The target is the Ambispora protein 8054_t:CDS:1, or possibly one domain of it: MTVHTILLIQKTNSRSTRTWFDYSTVALATEAIIAMHEARLTEQYPNLSHINYSVDQLLSFIDEHQEFHALVYDQNLKAYMPRDRNWVKEKVVGHLRRNLQQQNSMELDQPTKEKL

The starting design is an antibody Fv, numbered sequentially along each chain: VH: EVKLHQSGAELVNPGASVKISCKAPGYSITFAYMEWVKQRPGHGLEWIGEIDPDDGETNYNEKFKDKATFTADTSSNTAYMQLSSLTSDDSAVYYCAKDAFAYWGQGTTVTVSS VL: DIELTQSPSSMYASLGERVTITCKASQDVNGFFNWFQQKPGKSPKTLIYHTKRLNDGVPSRFSGSGSGQDYSLIISSLEFEDMGIYYCLQSLFSPFTFGGGTKLELK

Predicted structure:
């Protein structure tokens, strides 16, 4: 089931930093946000072999943006419905929770996200 | 302050079912996850489970998987919990809470008559 | 299930006093940890979510800290309105679990 998701991001208060991305699911959008945060950490700390970060640091990454929201397609209304910054934060936290639960299973073949 | 509005108190017979609603206010404020919690004197607070309204995925406490059923309607910002095969042990106050328990509903008292 | 051992179970404190309530999880919960207050006959009110984030409308005298298995709620200067029962909650491992509560009374 496809839940088409559009991320609307503005990094600073300048309109020239506005951009958007689209994803076929909410889960893919949340993965992309985590990947954006991890990519920025890699750029900031290029000499570290691995980087640990907390839930709070991931949420602060989102808060550092002037705008960070989503539009999510609702099949019943046949329209895109707005999702605010807090929704984005909590979806990302939920995705991280599931990754940590799977990591604690110790036998799953899924990528490990070692976050604190 | 965001407030979740739950449906009213229920007085029901044993063996019946009840469906509790939980509505988030405003079109621009929706829930990422809805949590459901049971509170009784002497039993503390118990997590029943949660629903992701965007894909319908549910996560039930094993204790409640045969008791509770969650649904959600994103177009109306409303989540539902149905409790089935009610017994006196199901008499409690039931809360919804959204987004990792950041905001709570006012509670719905369910009383199962003997 | 993850057990949350909340301490103390009850306490008396004076206005203006610094109050600390602790909660120990039986396993590392990676900061998926909330604190909420409940007054008689009322629904819970979340004070702190994700370990240290202050919820909307909560006074700045409330703060949270901790990591791993050990978490704390701090009231820097107790006010009369802070009386009630305080609970901790972990939300990493299913089933999510609550502490036993701390009844805070004014002395």
């Amino acid at each position: 089931m496809t839940v088409h998701t559009i991320l609307l991001i503005q990094k600073t208060n300048s309109r020239s930093t506005r951009t958007w991305f689209d994803y076929s699911t909410v889960a893919l959008a949340t993965e992309a946000i985590i990947a954006m945060h991890e990519a920025r950490l890699t750029e900031q700390y290029p000499n570290l072999s691995h980087i640990n970060y907390s839930v709070d640091q991931l949420l602060s990454f989102i808060d550092e943006h002037q705008e960070f929201h989503a539009l999510v397609y609702d099949q019943n209304l046949k329209a895109y419905m707005p999702r605010d910054r807090n929704w984005v934060k909590e979806k990302v936290v939920g995705h991280l929770r599931r990754n940590l639960q799977q990591q604690n299973s110790m036998e799953l073949d899924q990528p490990t996200k070692e976050k604190l | 302050e965001v407030k979740l509005h739950q449906s009213g108190a229920e007085l029901v017979n044993p063996g019946a079912s009840v469906k509790i609603s939980c509505k988030a206010p405003g079109y621009s404020i929706t829930f990422a996850y809805m949590e459901w919690v049971k509170q009784r004197p002497g039993h503390g607070l118990e997590w029943i489970g949660e629903i992701d309204p965007d894909d319908g995925e549910t996560n039930y406490n094993e204790k409640f998987k045969d008791k509770a059923t969650f649904t959600a309607d994103t177009s109306s910002n409303t989540a539902y919990m149905q409790l089935s095969s009610l017994t006196s042990d199901d008499s409690a106050v039931y809360y919804c809470a959204k987004d990792a328990f950041a905001y709570w509903g006012q509670g719905t008292t369910v009383t199962v008559s003997s | 299930d993850i057990e949350l051992t909340q301490s103390p179970s009850s306490m008396y404190a004076s206005l203006g006093e610094r109050v600390t309530i602790t909660c120990k999880a039986s396993q590392d919960v990676n900061g998926f940890f909330n604190w909420f207050q409940q007054k008689p006959g009322k629904s819970p009110k979340t004070l702190i979510y994700h370990t240290k984030r202050l919820n909307d409308g909560v006074p700045s005298r409330f703060s949270g800290s901790g990591s791993g298995q050990d978490y704390s709620l701090i009231i820097s200067s107790l006010e009369f309105e802070d009386m009630g029962i305080y609970y901790c909650l972990q939300s990493l491992f299913s089933p999510f679990t609550f502490g036993g509560g701390t009844k805070l009374e004014l002395k």

The site is largely helical. The heavy chain meets target Arg83, Trp87, Glu90 and Lys91, while the light chain covers a hydrophobic patch of Val55, Leu59, Val93, Leu96 and Leu100, bordered by Asp56, Asp63 and Arg97. All structures and binding effects described here are computed, not measured. Each step modifies the incumbent, the best design so far, and is compared with it.

## Step 1: CDR-H3

Heavy-chain D99Y+A100F is predicted to weaken binding. Tyr99 lies against target Glu90, as the aspartate did, and Phe100 extends to Val93. However, heavy-chain Thr30 loses target Arg83, and Ala32 loses its packing on Trp87 and backbone hydrogen bond to Lys91. The larger side chains may fit at the expense of CDR-H1.

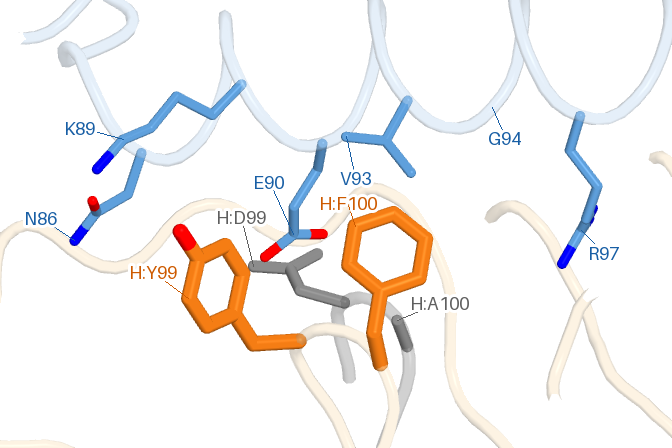
Heavy-chain D99Y+A100F near target Glu90 and Val93, with old side chains gray, new ones orange and target residues blue. Dashes in these pictures mark polar contacts in a single prediction; the text counts only contacts that most of the models share.

## Step 2: CDR-H1 and CDR-H3

Heavy-chain I29S+D99Y+A100F is predicted to strengthen binding and becomes the incumbent. Tyr99 now hydrogen-bonds to target Asn86 and Lys89 and, through its backbone, to Glu90. Where alanine only grazed Glu90, Phe100 rests on Leu59, Lys89, Glu90 and Val93. Only I29S distinguishes this design from the previous one, yet neither residue at position 29 makes steady target contact. Serine may therefore act indirectly, letting the loops settle so that both rings fit.

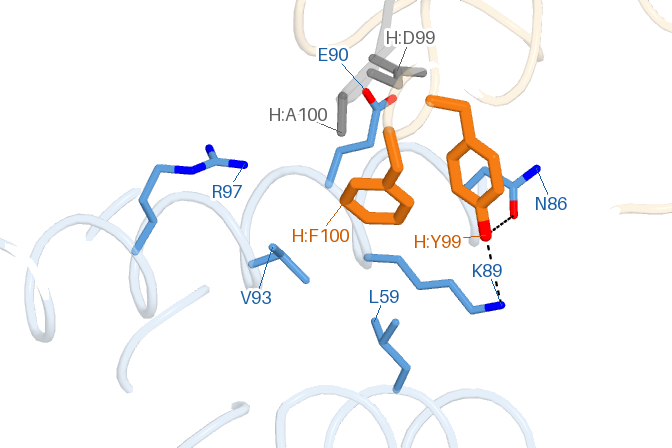
Heavy-chain D99Y+A100F beside target Leu59, Asn86, Lys89, Glu90 and Val93.

## Step 3: CDR-H1 and CDR-L2

Heavy-chain T30V + light-chain R53Y is predicted to bind more weakly. Val30 turns a marginal contact with target Arg83 into packing. Tyr53 still reaches Asp56 and Leu59, but gives up the arginine's salt bridges to Asp56 and Asp63 and its hydrogen bond to Ser60. Removing a positive charge from this acidic edge is a plausible cause, although neither substitution is tested alone.

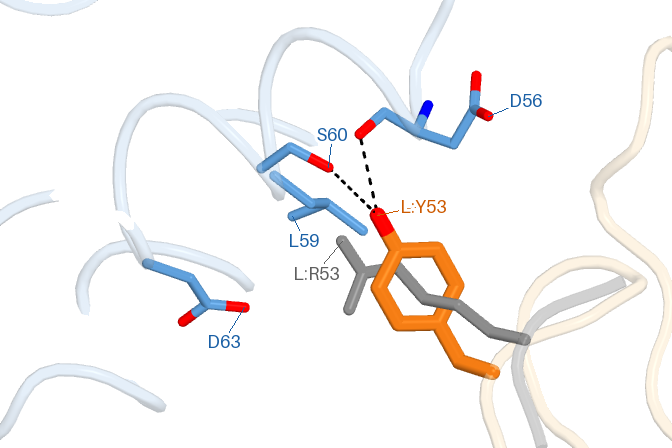
Light-chain R53Y with target Asp56, Leu59, Ser60 and Asp63.

## Step 4: Heavy-chain position 32

Heavy-chain A32P is predicted to weaken binding. Proline keeps alanine's packing on target Trp87, Glu90 and Lys91, but has no amide hydrogen, and the backbone hydrogen bond to Glu90 disappears. Heavy-chain Tyr99 also loses its hold on Glu90, suggesting that the disturbance spreads to CDR-H3.

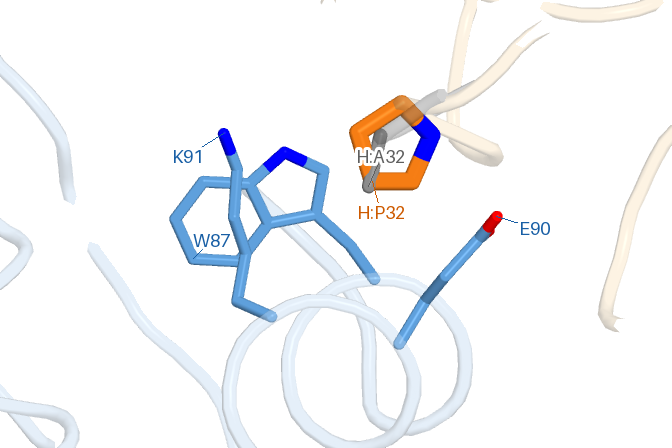
Heavy-chain A32P against target Trp87, Glu90 and Lys91.

## Step 5: Heavy-chain position 30

Heavy-chain T30N leaves predicted binding about the same, and the incumbent stays. Threonine brushes target Pro82, Arg83 and Trp87; asparagine is just as loosely placed near Asp84 and Glu90. Nearby changes may cancel, as heavy-chain Asp54 gains a salt bridge to target Lys91 while Ala32 loses its bond to Glu90.

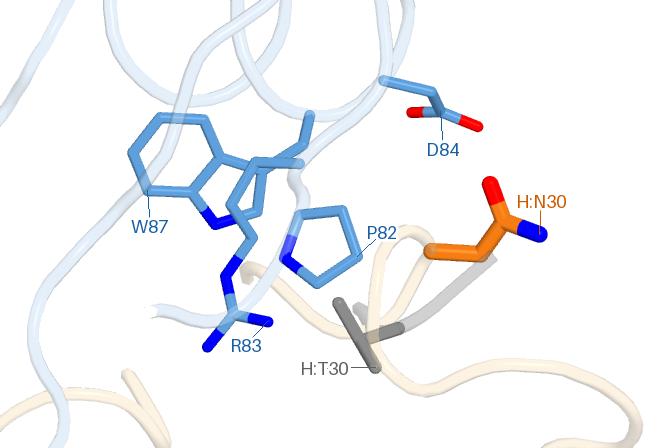
Heavy-chain T30N near target Pro82, Arg83, Asp84 and Trp87.

## Step 6: Heavy-chain positions 29 and 100

Heavy-chain S29K+F100L is predicted to weaken binding sharply. Lys29 reaches target Pro82 and Asp84, which serine did not, but Leu100 retains only Glu90 of the ring's four partners. The lost hydrophobic cover probably matters, and a long side chain at position 29 may also undo whatever serine allowed.

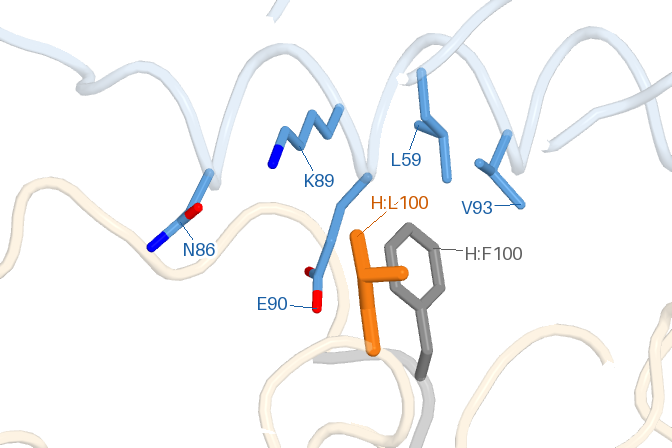
Heavy-chain F100L among target Leu59, Lys89, Glu90 and Val93.

## Step 7: CDR-H3 and CDR-L1

Heavy-chain Y99D + light-chain F32I is predicted to bind more weakly. Asp99 forfeits the tyrosine's hydrogen bonds to target Asn86 and Lys89 and places a negative charge beside Glu90. Ile32 touches only Val55, whereas phenylalanine covered Val93, Leu96, Arg97 and Leu100. Either change could account for the result.

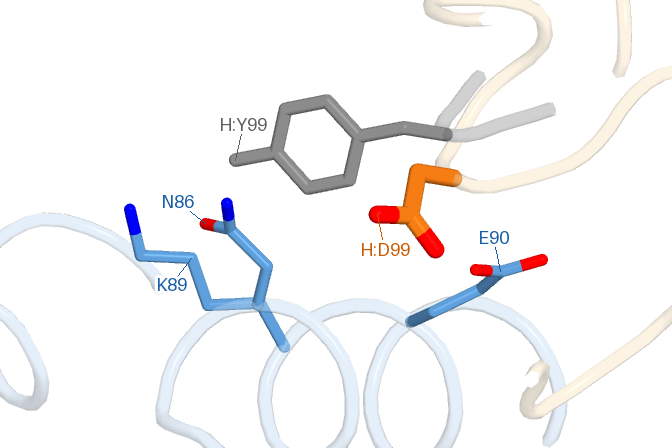
Heavy-chain Y99D with target Asn86, Lys89 and Glu90.

## Step 8: Light-chain position 96

With light-chain F96Y, predicted binding is essentially unchanged, so Phe96 is retained. Both rings lie against target Arg97, and tyrosine adds a hydrogen bond to it. That bond may merely replace one the arginine could make with water.

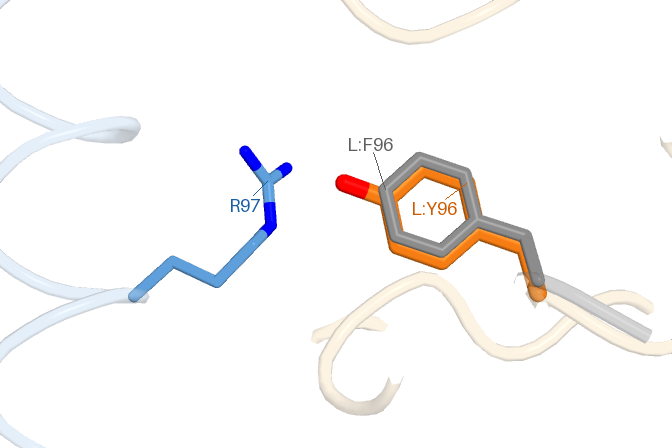
Light-chain F96Y beside target Arg97.

## Step 9: Heavy-chain position 100

Alone, heavy-chain F100L is predicted to weaken binding. Leucine holds target Val93 but releases Leu59, Lys89 and Glu90, and a new salt bridge from heavy-chain Glu50 to target Arg97 does not compensate. The position seems to need the breadth of a ring. The decline is smaller than in step 6, suggesting that S29K carried its own cost there.

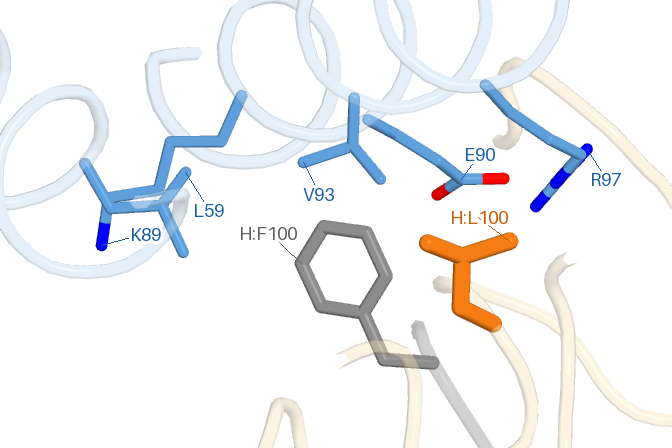
Heavy-chain F100L near target Leu59, Lys89, Glu90 and Val93.

## Step 10: CDR-H1 and CDR-H2

Heavy-chain T30N+P53T is predicted to bind more tightly and is carried forward. Asn30 remains peripheral, and neither proline nor threonine at position 53 makes steady target contact. The gains lie elsewhere: the heavy-chain Tyr33 backbone bonds to target Glu90, and salt bridges join heavy-chain Asp54 to Lys91 and light-chain Asp28 to Lys115. Because T30N alone was neutral, P53T appears to contribute, perhaps by relaxing CDR-H2, though it may need Asn30 to do so.

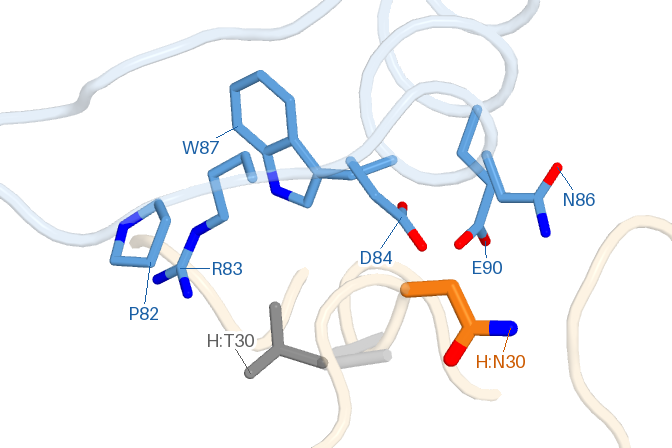
Heavy-chain T30N near target Asp84, Trp87 and Glu90.

## Step 11: CDR-H1 and CDR-L3

Heavy-chain Y27M + light-chain L92A is predicted to weaken binding greatly. Leu92 packed against target Arg97 and Leu100, with a backbone hydrogen bond to Gln101; alanine scarcely reaches Arg97 and Gln101. This is the visible loss, but position 27, without steady target contact in either form, could matter by supporting its loop.

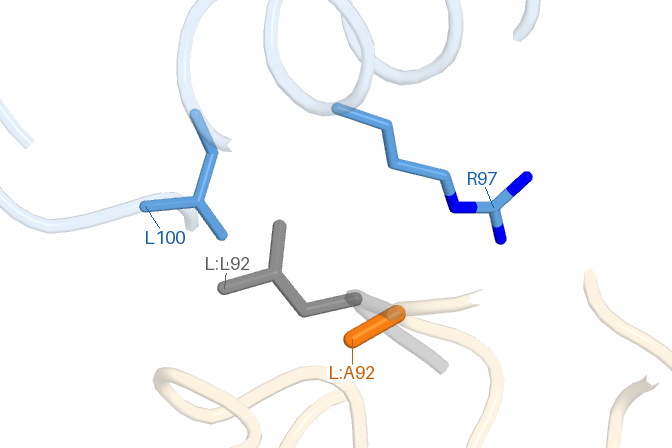
Light-chain L92A beside target Arg97 and Leu100.

## Step 12: Light-chain position 32

Light-chain F32I by itself is predicted to bind more weakly. Phenylalanine spans target Val55, Val93, Leu96, Arg97 and Leu100, while isoleucine keeps only Val55. Hydrophobicity alone is apparently insufficient, since a short, branched side chain cannot cover the patch.

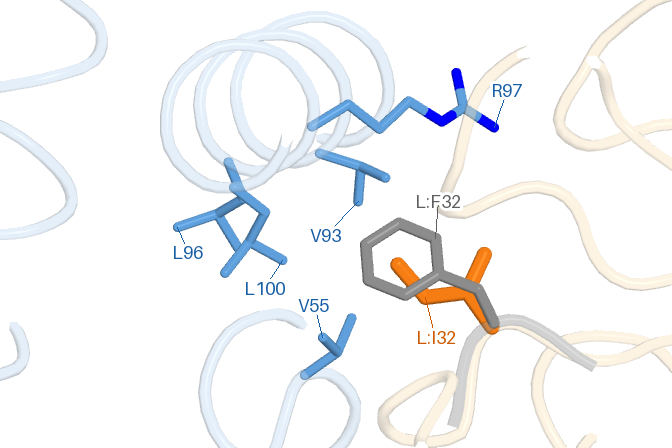
Light-chain F32I at target Val55, Val93, Leu96, Arg97 and Leu100.

## Step 13: CDR-L1 and CDR-L2

Light-chain G31I+F32E+H50A is predicted to weaken binding. Ile31 loses glycine's faint contact with target Val55. Glu32 keeps Val55 and forms a salt bridge with Arg97, but leaves Val93, Leu96 and Leu100, and Ala50 gives up histidine's packing on Val55, Leu59 and Val93. The individual effects cannot be separated, but a charge pair seems a poor exchange for so much nonpolar contact.

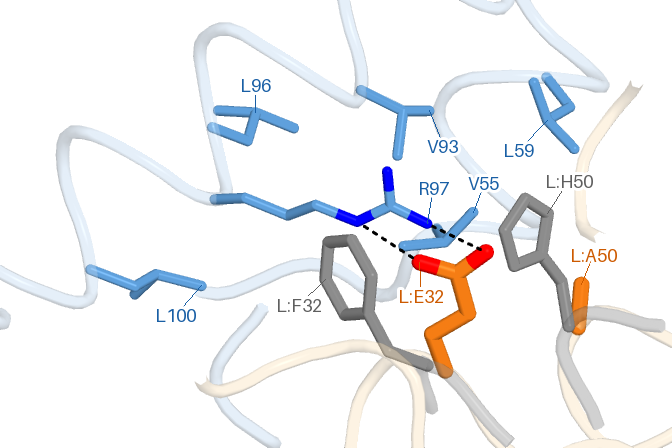
Light-chain F32E+H50A with target Val55, Leu59, Val93, Leu96, Arg97 and Leu100.

## Step 14: CDR-H3 and CDR-L3

Heavy-chain F100A + light-chain S94T+F96W is predicted to bind far more weakly. Thr94 gains a hydrogen bond to target Gln101, and Trp96 preserves the packing on Arg97. Ala100, however, replaces the ring's contacts with Lys89, Glu90 and Val93 with only a backbone bond to Glu90. Given step 9, this truncation is the likeliest cause, although the light-chain substitutions may contribute.

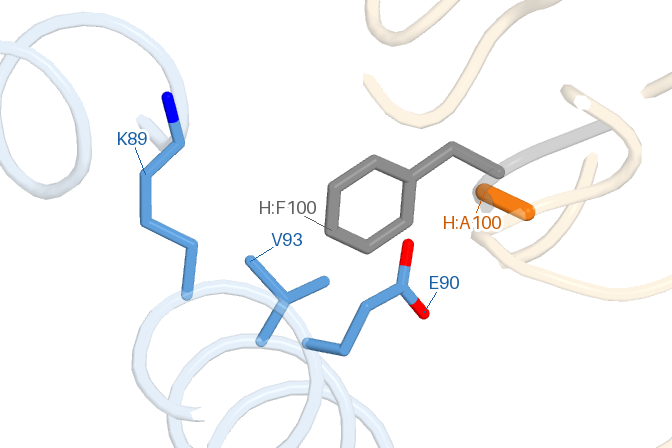
Heavy-chain F100A near target Lys89, Glu90 and Val93.

## Step 15: Heavy-chain position 100

On the current incumbent, heavy-chain F100L is predicted to weaken binding substantially. Leucine again keeps only target Val93, losing Lys89 and Glu90, and the salt bridge from light-chain Asp28 to target Lys115 also goes. The preference for phenylalanine thus holds in two backgrounds.

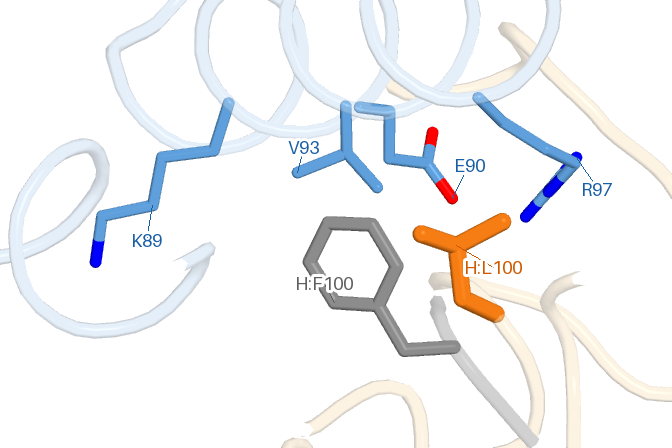
Heavy-chain F100L beside target Lys89, Glu90 and Val93.

## Step 16: Heavy-chain position 32

Heavy-chain A32P is here predicted to strengthen binding and becomes the incumbent. Alanine had only glancing contact with target Trp87, Glu90 and Lys91, and proline packs against all three. Heavy-chain Asn30 now hydrogen-bonds to both the side chain and backbone of target Asp84, although Tyr33 loses its backbone bond to Glu90 and Asp54 its salt bridge to Arg83. Unlike in step 4, Ala32 has no hydrogen bond to surrender and Asn30 is present, which may explain the reversal.

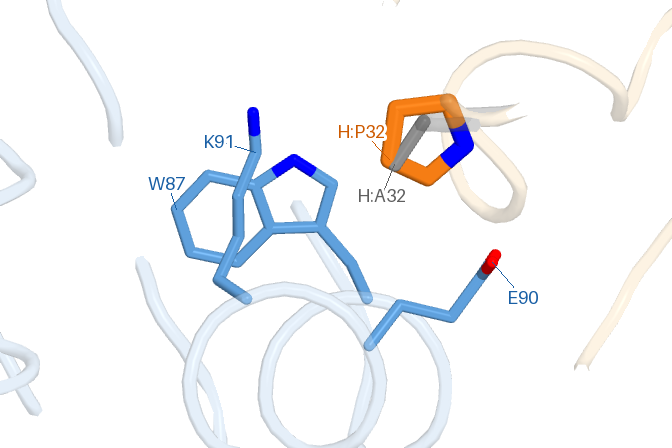
Heavy-chain A32P against target Trp87, Glu90 and Lys91.

## Step 17: Heavy-chain position 54

Heavy-chain D54Y is predicted to bind much more weakly. Aspartate accepts a hydrogen bond from target Trp87 and forms a salt bridge with Lys91. Tyrosine loses both and lies instead against Val72 and Arg83. A compact anion evidently suits these two donors better than an aromatic ring does.

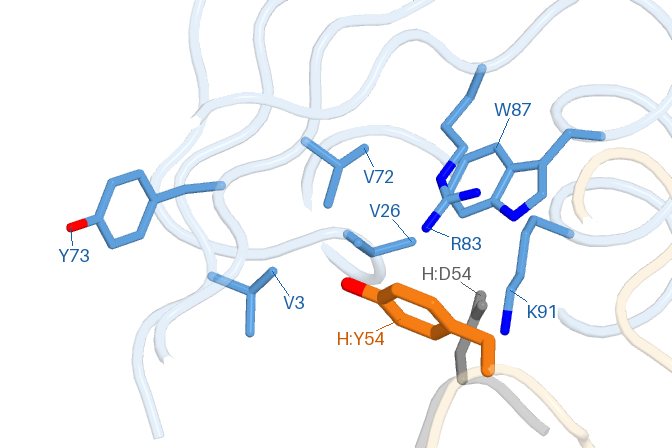
Heavy-chain D54Y among target Val72, Arg83, Trp87 and Lys91.

## Step 18: Light-chain position 30

Light-chain N30L is predicted to weaken binding. Asparagine hydrogen-bonds to the backbone of target Tyr53, pairs its own backbone with that of Val55 and packs on Leu100. The similarly sized leucine loses both bonds and only skims Ser54, Val55 and Leu100. This rim of the hydrophobic patch appears to need a polar group.

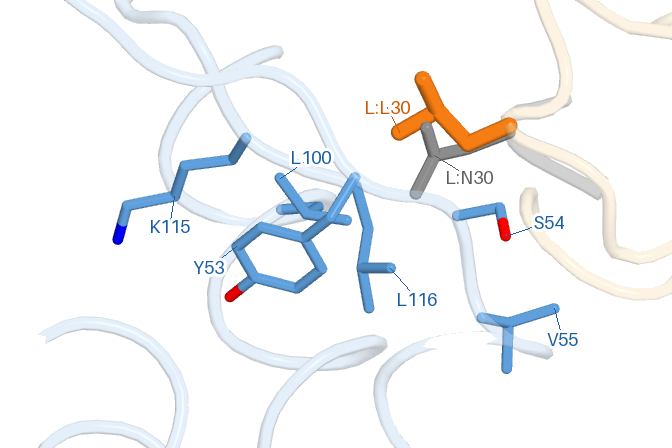
Light-chain N30L near target Tyr53, Ser54, Val55 and Leu100.

## The final design

The best design is that of step 16, carrying heavy-chain I29S+T30N+A32P+P53T+D99Y+A100F and the original light chain. Its modelled interface is confident, and it is predicted to bind far more tightly than the starting design.

Its sequence is: VH: EVKLHQSGAELVNPGASVKISCKAPGYSSNFPYMEWVKQRPGHGLEWIGEIDTDDGETNYNEKFKDKATFTADTSSNTAYMQLSSLTSDDSAVYYCAKYFFAYWGQGTTVTVSS VL: DIELTQSPSSMYASLGERVTITCKASQDVNGFFNWFQQKPGKSPKTLIYHTKRLNDGVPSRFSGSGSGQDYSLIISSLEFEDMGIYYCLQSLFSPFTFGGGTKLELK

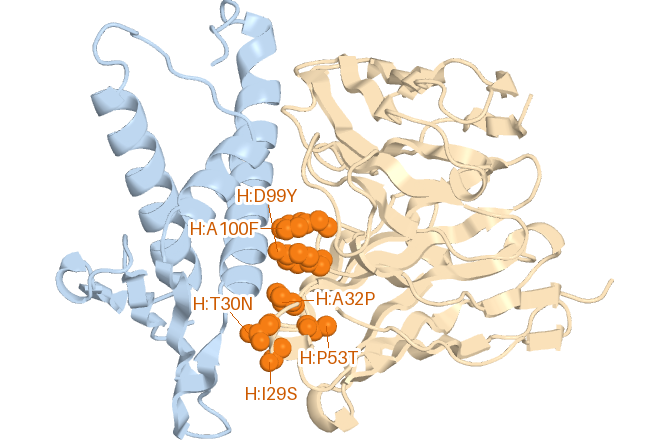
The final complex, with the target pale blue, the binder pale orange and side chains that differ from the start as orange spheres.

## What the target favors

The predictions favor broad aromatic cover on the helices: heavy-chain Phe100 over target Lys89, Glu90 and Val93, and light-chain Phe32 across the patch from Val55 to Leu100. Heavy-chain Tyr99 and light-chain His50 and Leu92 extend this surface, though the evidence for them comes from combined substitutions. Target Arg97 accepts either phenylalanine or tyrosine at light-chain position 96.

At the edges, the predictions favor matched polar groups: heavy-chain Asp54 for target Trp87 and Lys91, light-chain Asn30 for the Tyr53 backbone, and probably light-chain Arg53 for Asp56 and Asp63. Heavy-chain Ser29 and Thr53 seem to help indirectly, and Pro32 is favored only in the background containing Asn30 and Thr53. The changes to avoid are shrinking the two central phenylalanines and exchanging these polar anchors for hydrophobic bulk.